A binder for the DUF3224 domain-containing protein from Actinomycetes faces a surface of mixed chemistry. The site consists mostly of β-strands, where aromatic and aliphatic side chains lie among polar and charged ones. Covering the nonpolar groups releases water, but any polar group buried along with them needs a new partner. Because the structures here are modeled rather than measured, every effect on binding should be read as a prediction.

The target sequence is: MRAESTFAVTAFEPIDYTSPITTGSPVGFAFMDKQFDGALIGRARTQFTSAFDPQTGVGTYVAMESFEGTLDGRRGAFNLAHSATTTGSDRLHPLVVIVPGSGTEELAGLTGTGQIAVHSDGTHRLSLDYELAAPTS

The starting binder is a nanobody, numbered sequentially along its chain: QVQLVESGGGLVQAGGSLRLSCAASGSLSSFGLVGWYRQAPGKQRDFLAVIWIDGGTKYADSVKGRFTISRDNAKNTAYLQMNSLKVEDTAVYYCAAQDKSTIGWDYWGQGTQVTVSS

The two are predicted to dock like this:
């Protein structure tokens, strides 16, 4: 099944964290709140970590995100893991995966993968290819 | 459509100052990072400065102490104050912005020319 949604970041809370190990790019950490509309209607809380060097424009982020609301009219919550790498103006090695076993209520047994894209108007799209628990024989 | 528009470029004598502006068509508070780059003829685009949403900054060694980046969310504008300008600072200057929800430079301006004469 395919689900198409847009989202906006409604809060961004950087955390004052300094890694005890110095590398070529500093590690940052933040919380985000998101609001979803479309096939997903609801809110999310995101843990977002990254290493990004503004001099080169190179970096990677990793996020763990909890969603609460409805998916195609089914109420529940689930976790979404996502990441991407950039070498400047690209988006490489994208990962978007529904964390297996994280679905609740009508979303119990939810699994899948997806993609995140940025539109030219600054809105963000989340596309999910998902499955729910198997029906009868 | 998100747009960044640079202004404040022009001709200036060596030792002079300029203040570049980067006006955003959306809310500047939507961006986790805002940065400035420049590109001289025949060279690659060079990083100059970045300012995070929390006010933290980072500068390239070549401009540290001479250039200052700032942002004013109420005016939807970021700035690059350039002091003690040198002939080698001659370039097209670009602003860039990172959306809060991603990594990398998602939006770029069209550039403004800065020419420093001896």
């Amino acid at each position: 099944m395919r689900a198409e949604s847009t989202f906006a970041v409604t809060a961004f809370e950087p955390i004052d964290y300094t890694s005890p190990i110095t590398t070529g790019s500093p590690v940052g950490f933040a919380f985000m709140d998101k609001q979803f509309d479309g096939a997903l209607i609801g809110r999310a809380r995101t843990q977002f970590t990254s290493a990004f060097d503004p001099q080169t424009g190179v970096g990677t982020y990793v996020a763990m995100e909890s969603f609460e609301g409805t998916l195609d009219g089914r109420r529940g919550a689930f976790n979404l893991a996502h990441s991407a790498t950039t070498t400047g103006s690209d988006r490489l090695h994208p990962l978007v995966v529904i964390v297996p076993g994280s679905g609740t209520e009508e979303l119990a047994g939810l699994t899948g993968t997806g993609q995140i894209a940025v539109h030219s108007d600054g809105t963000h799209r989340l596309s999910l290819d998902y499955e729910l628990a198997a029906p009868t024989s | 459509q998100v747009q960044l528009v640079e202004s404040g470029g022009g001709l200036v004598q060596a030792g002079g100052s300029l203040r570049l502006s980067c006006a955003a068509s959306g809310s500047l508070s939507s961006f986790g990072l805002v940065g400035w780059y420049r590109q001289a003829p025949g060279k690659q685009r060079d990083f100059l400065a970045v300012i995070w949403i929390d006010g933290g900054t980072k500068y390239a060694d070549s401009v540290k102490g001479r250039f200052t980046i700032s942002r004013d969310n109420a005016k939807n504008t970021a700035y690059l104050q350039m002091n003690s300008l040198k002939v080698e600072d001659t370039a097209v200057y670009y602003c860039a912005a990172q959306d809060k929800s991603t990594i990398g430079w998602d939006y770029w301006g069209q550039g403004t020319q800065v020419t420093v004469s001896s």

In the starting model, binder residues L33, F47, V50 and W105 gather around target F52 and P54, while binder Y37 hydrogen-bonds to the P54 backbone. CDR2 meets target F12 and P14, and CDR3 lies across the strands.

The first candidate combines S101->R, I103->V and Y107->R in CDR3 and is predicted to be harmful. Originally, binder S101 rests against target F7 and hydrogen-bonds to H124, binder I103 contacts target F52, G59, T60, Y61 and T86, and binder Y107 only grazes the surface. The mutant cannot be placed reliably. Arginine may fit poorly where serine sits, but its effect cannot be separated from the others.

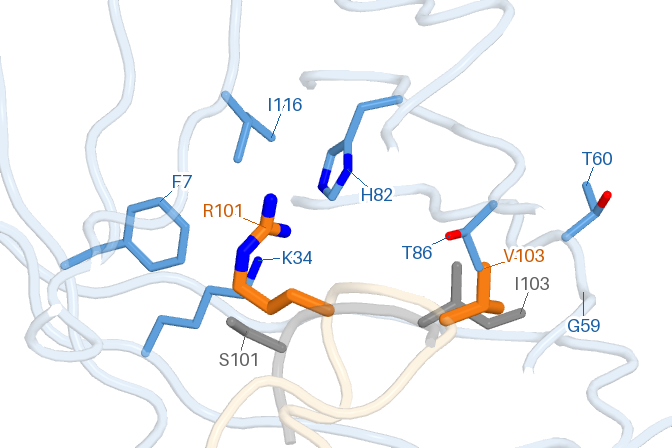
Binder I103->V and S101->R are shown with old side chains in gray, new ones in orange, and target residues including F7, K34 and T86 in blue. These views use one predicted model apiece and draw its polar contacts as dashes; a bond that most other predictions lack is treated as absent in the text.

The CDR2 mutation D54->E is predicted to be neutral. Both side chains lie against target P14, so the extra methylene appears to add little. The starting design is kept.

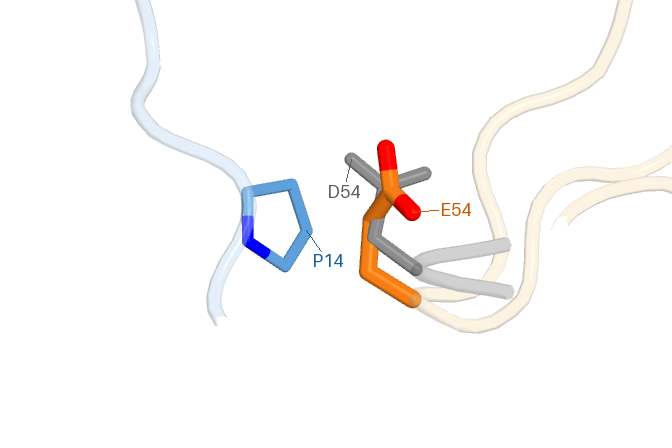
Binder D54->E is shown beside target P14.

On its own, W105->S in CDR3 is computed to be unfavorable. The tryptophan covers target F52 and P54, and with serine no dependable binding mode emerges. A broad indole suits these nonpolar rings, and a small hydroxyl side chain probably leaves them exposed.

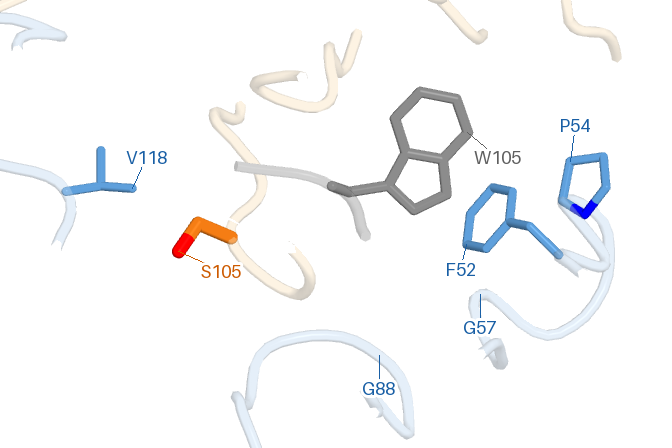
Binder W105->S is overlaid on the earlier design's pose, near target F52 and P54.

Together, W52->L in CDR2 and I103->H and G104->H in CDR3 are predicted to be deleterious. Binder W52 and G104 make only glancing contacts beforehand, whereas I103 is well seated. Polar histidine rings may crowd the patch around target F52 and T86, although the mutant's placement is too uncertain to show this.

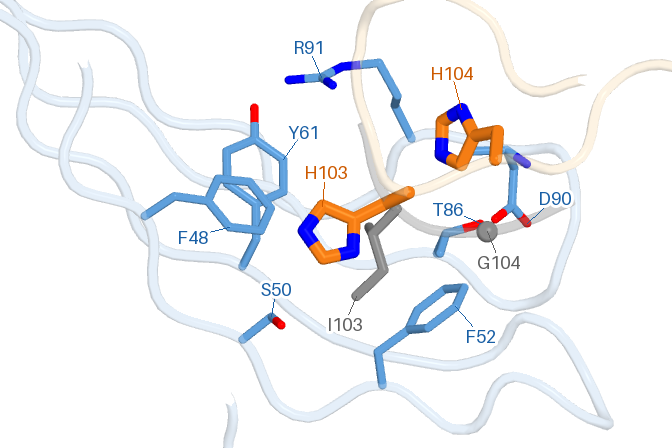
Binder I103->H and G104->H appear with target F52, Y61 and T86.

A candidate carrying W52->Y, Q98->K and W105->F is predicted to be harmful. Binder W52 and the CDR3 residue Q98 merely brush target P54 and F52, respectively, while binder W105 presses against both. No clear complex emerges. Phenylalanine may be too small to replace the indole, but either accompanying mutation could be responsible.

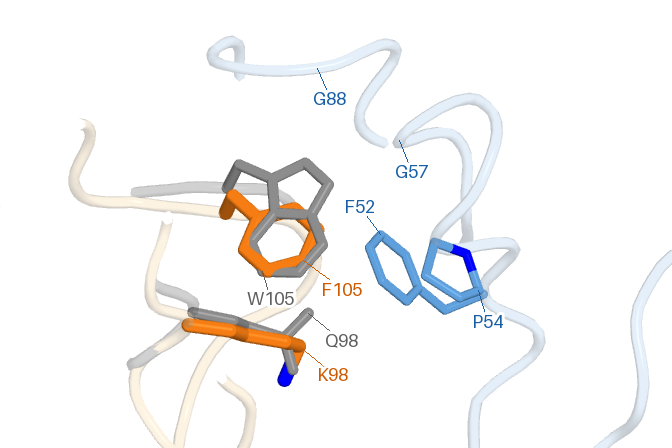
Binder W105->F and Q98->K appear with target F52 and P54.

The CDR3 set K100->L, S101->D and I103->V is predicted to be strongly beneficial and becomes the best design so far. Binder L100 keeps the contacts with target V9 and F12, now offering them an uncharged side chain, and binder V103 retains the isoleucine's partners. Binder D101 gives up the serine's hydrogen bond to target H124, stays against F7, and gains contact with M32 and a salt bridge to K34. That ion pair plausibly outweighs repulsion from nearby target E65, though the gain belongs to the set as a whole.

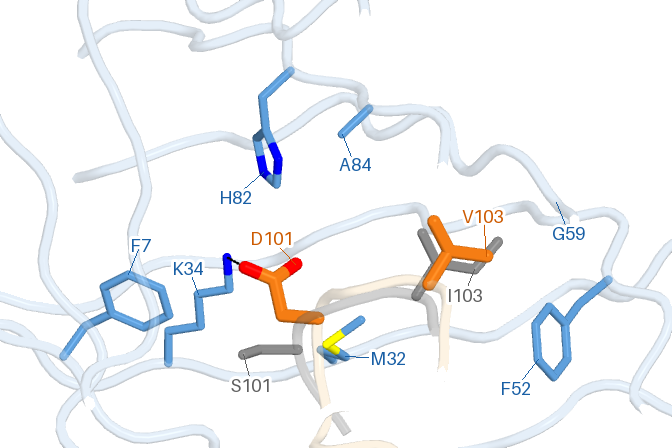
Binder I103->V and S101->D are drawn among target F7, M32, K34 and F52.

On this new background, D101->Y is computed to be highly unfavorable. The mutant has no reliable placement, but tyrosine necessarily removes the charge that pairs with target K34 and adds considerable bulk. This single mutation shows that the position matters to the prediction, without distinguishing charge from size.

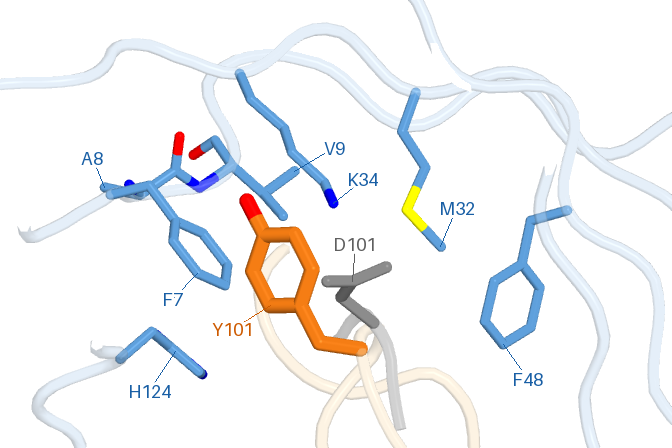
Binder D101->Y is drawn with target F7, M32 and K34.

Combining I53->V, T102->V and V103->S is predicted to be very harmful. In the best design so far, binder I53 of CDR2 touches target F12 and P14, binder T102 skims target F48 and Y61, and binder V103 occupies the patch around target F52 and Y61. The new contacts cannot be established. Loss of nonpolar surface at binder positions 53 and 103 is a reasonable explanation.

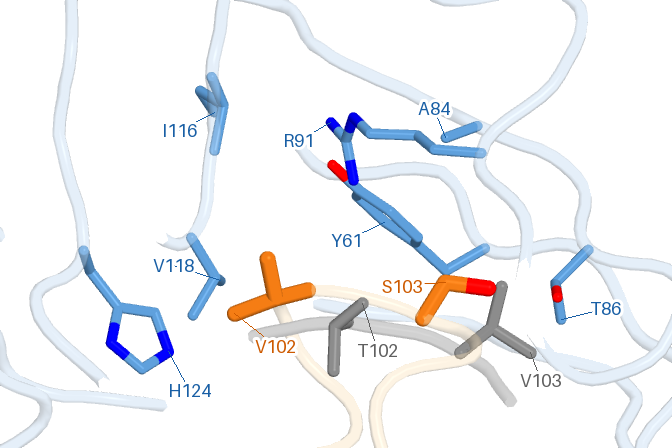
Binder V103->S and T102->V are shown near target Y61, T86 and R91.

The mutations L33->I in CDR1 and D99->K and Y107->L in CDR3 are predicted to be strongly deleterious. Before the change, binder L33 leans on target F52, binder D99 hydrogen-bonds to target H124, and binder Y107 lightly touches the region around target V118. Altered branching or a long cationic side chain might disturb the fit, but there is no trustworthy complex from which to judge.

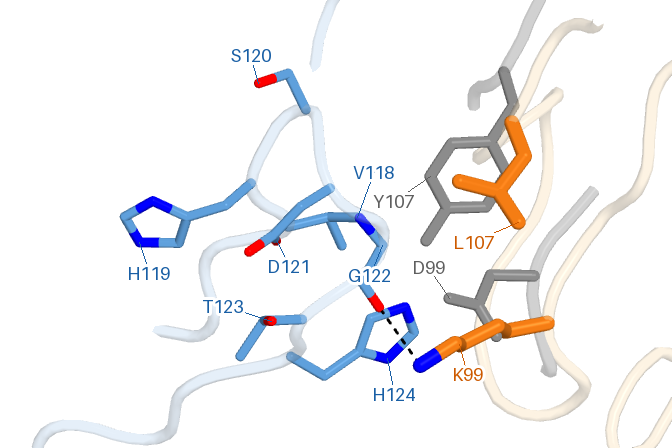
Binder D99->K and Y107->L are shown along target residues V118 to H124.

Introducing D99->G, D101->A and Y107->V is computed to be unfavorable. Binder G99 loses the hydrogen bond to target H124, and binder V107 remains peripheral. Binder A101 contacts target F7 and H124 and makes a backbone hydrogen bond to Y61, but the K34 salt bridge is gone. Elsewhere, binder T102 gains target Y61, while binder V2 and D54 lose target S120 and P14, respectively. The new contacts apparently fail to repay these losses.

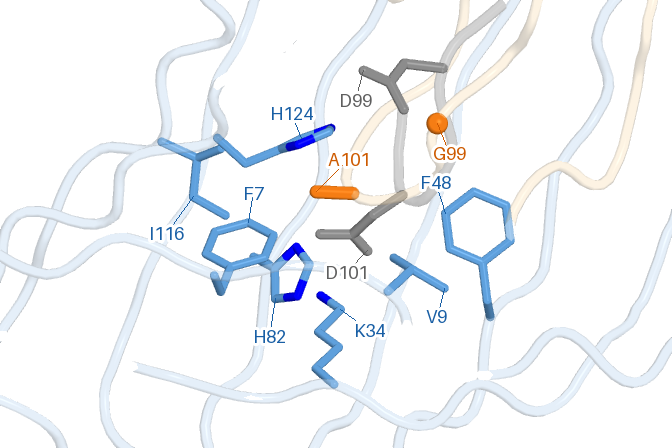
Binder D101->A and D99->G appear with target F7, V9, K34 and H124.

The single mutation D99->P is predicted to be helpful and is carried forward. Proline trades the hydrogen bond with target H124 for nonpolar contact with V118. The rest of CDR3 adjusts: Q98 meets target F52, T102 meets target Y61, and the V103 backbone hydrogen-bonds to target R91. Meanwhile, binder D101 leaves target F7, and binder V103 leaves target G59 and T86. Proline restricts the backbone, so it may hold the loop in a useful shape in a way that glycine and lysine would not.

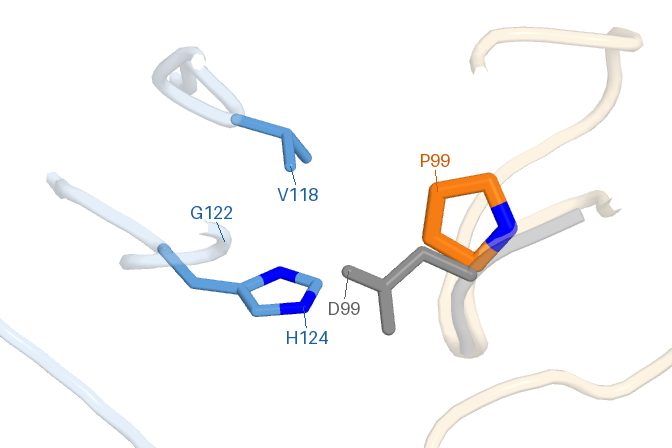
Binder D99->P is drawn beside target V118, G122 and H124.

In CDR1, S30->D, G32->E and L33->M are together predicted to be beneficial, and all join the best design so far. Binder E32 reaches target F12, where glycine has no stable contact, and the flexible binder M33 spans target F52 and P54, where leucine meets only F52. Binder position 30 has no lasting partner in either form. Binder V103 also regains target T86, while binder T102 loses target Y61. Broader coverage of the target's rings may explain the gain, although no mutation is tested alone.

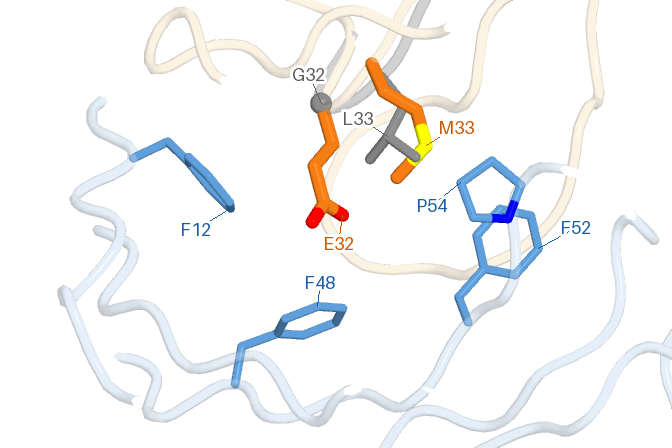
Binder L33->M and G32->E are drawn with target F12, F52 and P54.

The candidate with E32->Y, L100->Y and V103->A is computed to be highly unfavorable. Binder E32 and L100 share target F12, with L100 also touching target V9, so tyrosines might crowd this area. Alanine offers less surface than valine to target F52 and Y61. Both ideas remain inferences, since the mutant finds no convincing position on the target.

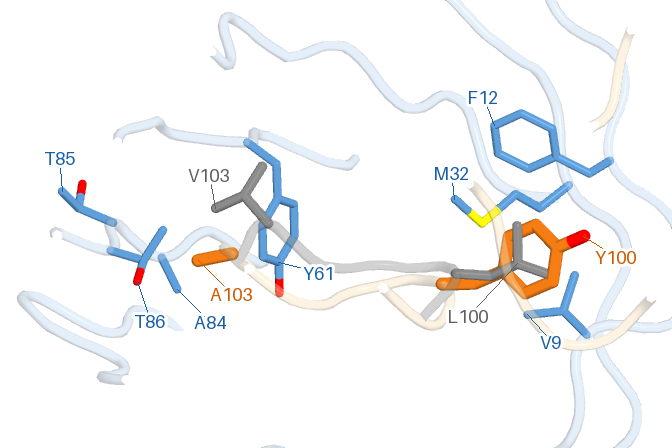
Binder V103->A and L100->Y appear with target V9, F12, Y61 and T86.

Making E32->M, D101->I and V103->Q is predicted to be very harmful. These mutations alter a side chain touching target F12, remove the charge paired with target K34, and put an amide where valine meets target F52 and Y61. The resulting contacts are uncertain, but polarity seems mismatched at both CDR3 positions.

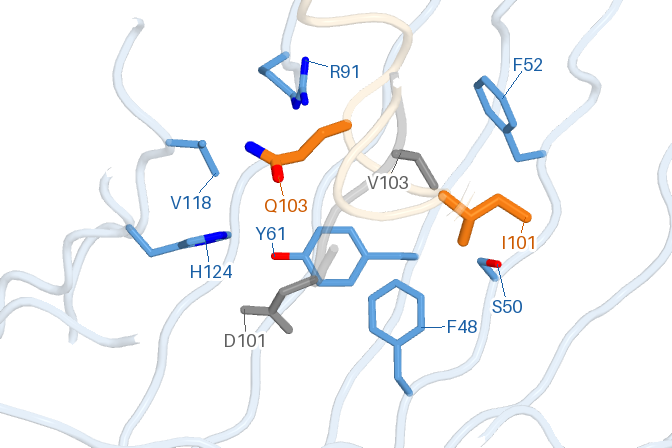
Binder V103->Q and D101->I are overlaid on the earlier design's pose, with target F48, F52, Y61 and R91.

The combination I53->A, L100->A and D106->E is predicted to be strongly deleterious. The alanines shorten side chains that cover target F12 and V9, while glutamate lengthens a CDR3 residue that by now forms a salt bridge with target R91. Lost nonpolar contact is a likely cause, although without a well-defined complex a disturbed ion pair cannot be excluded.

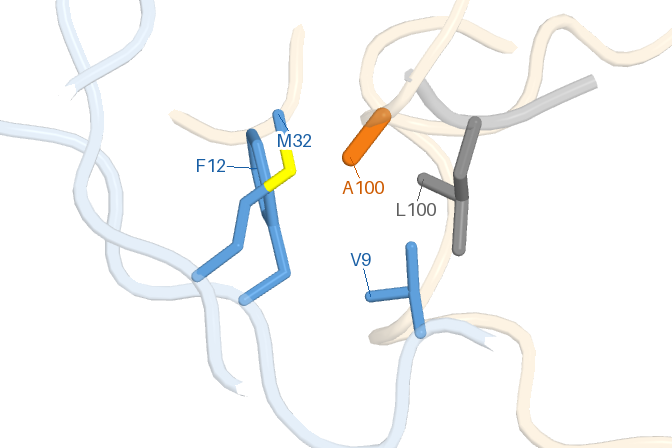
Binder L100->A is shown with target V9, F12 and M32.

The best design overall carries S30->D, G32->E, L33->M, D99->P, K100->L, S101->D and I103->V. It is computed to be far more favorable than the starting nanobody, and its interface is modeled with confidence.

Its sequence is: QVQLVESGGGLVQAGGSLRLSCAASGSLSDFEMVGWYRQAPGKQRDFLAVIWIDGGTKYADSVKGRFTISRDNAKNTAYLQMNSLKVEDTAVYYCAAQPLDTVGWDYWGQGTQVTVSS

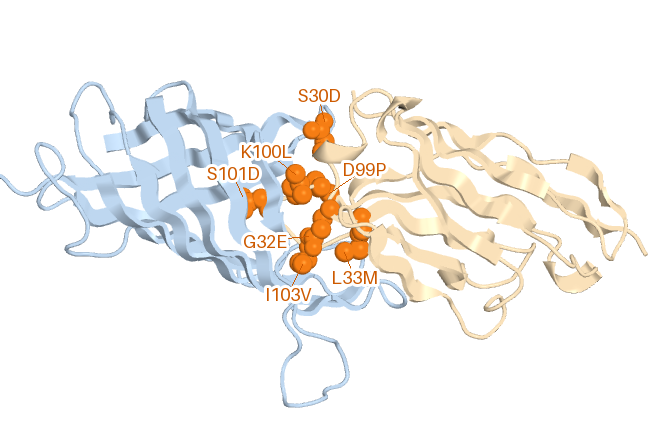
The whole final complex shows the target in pale blue and the binder in pale orange, with side chains that differ from the start as orange spheres.

For this target, the predictions favor nonpolar side chains sized to each patch. Target F52 and P54 are covered by binder W105 and M33, supported by Y37, F47, V50 and W52. Target V9 and F12 suit binder L100, with I53 and E32 also resting on F12. The patch around target Y61 accepts valine or isoleucine at binder position 103, and proline is preferred at binder position 99, against target V118.

The favored design also pairs binder D101 with target K34 and binder D106 with target R91. Single mutations give the most direct support to binder W105, D101 and P99, while the other preferences rest on combinations and modeled contacts. With that caution, the predictions argue against shrinking binder positions 53, 100 and 105, placing very small or polar side chains at 103, and replacing the compact negative charge at 101 with a bulky, neutral or positive group.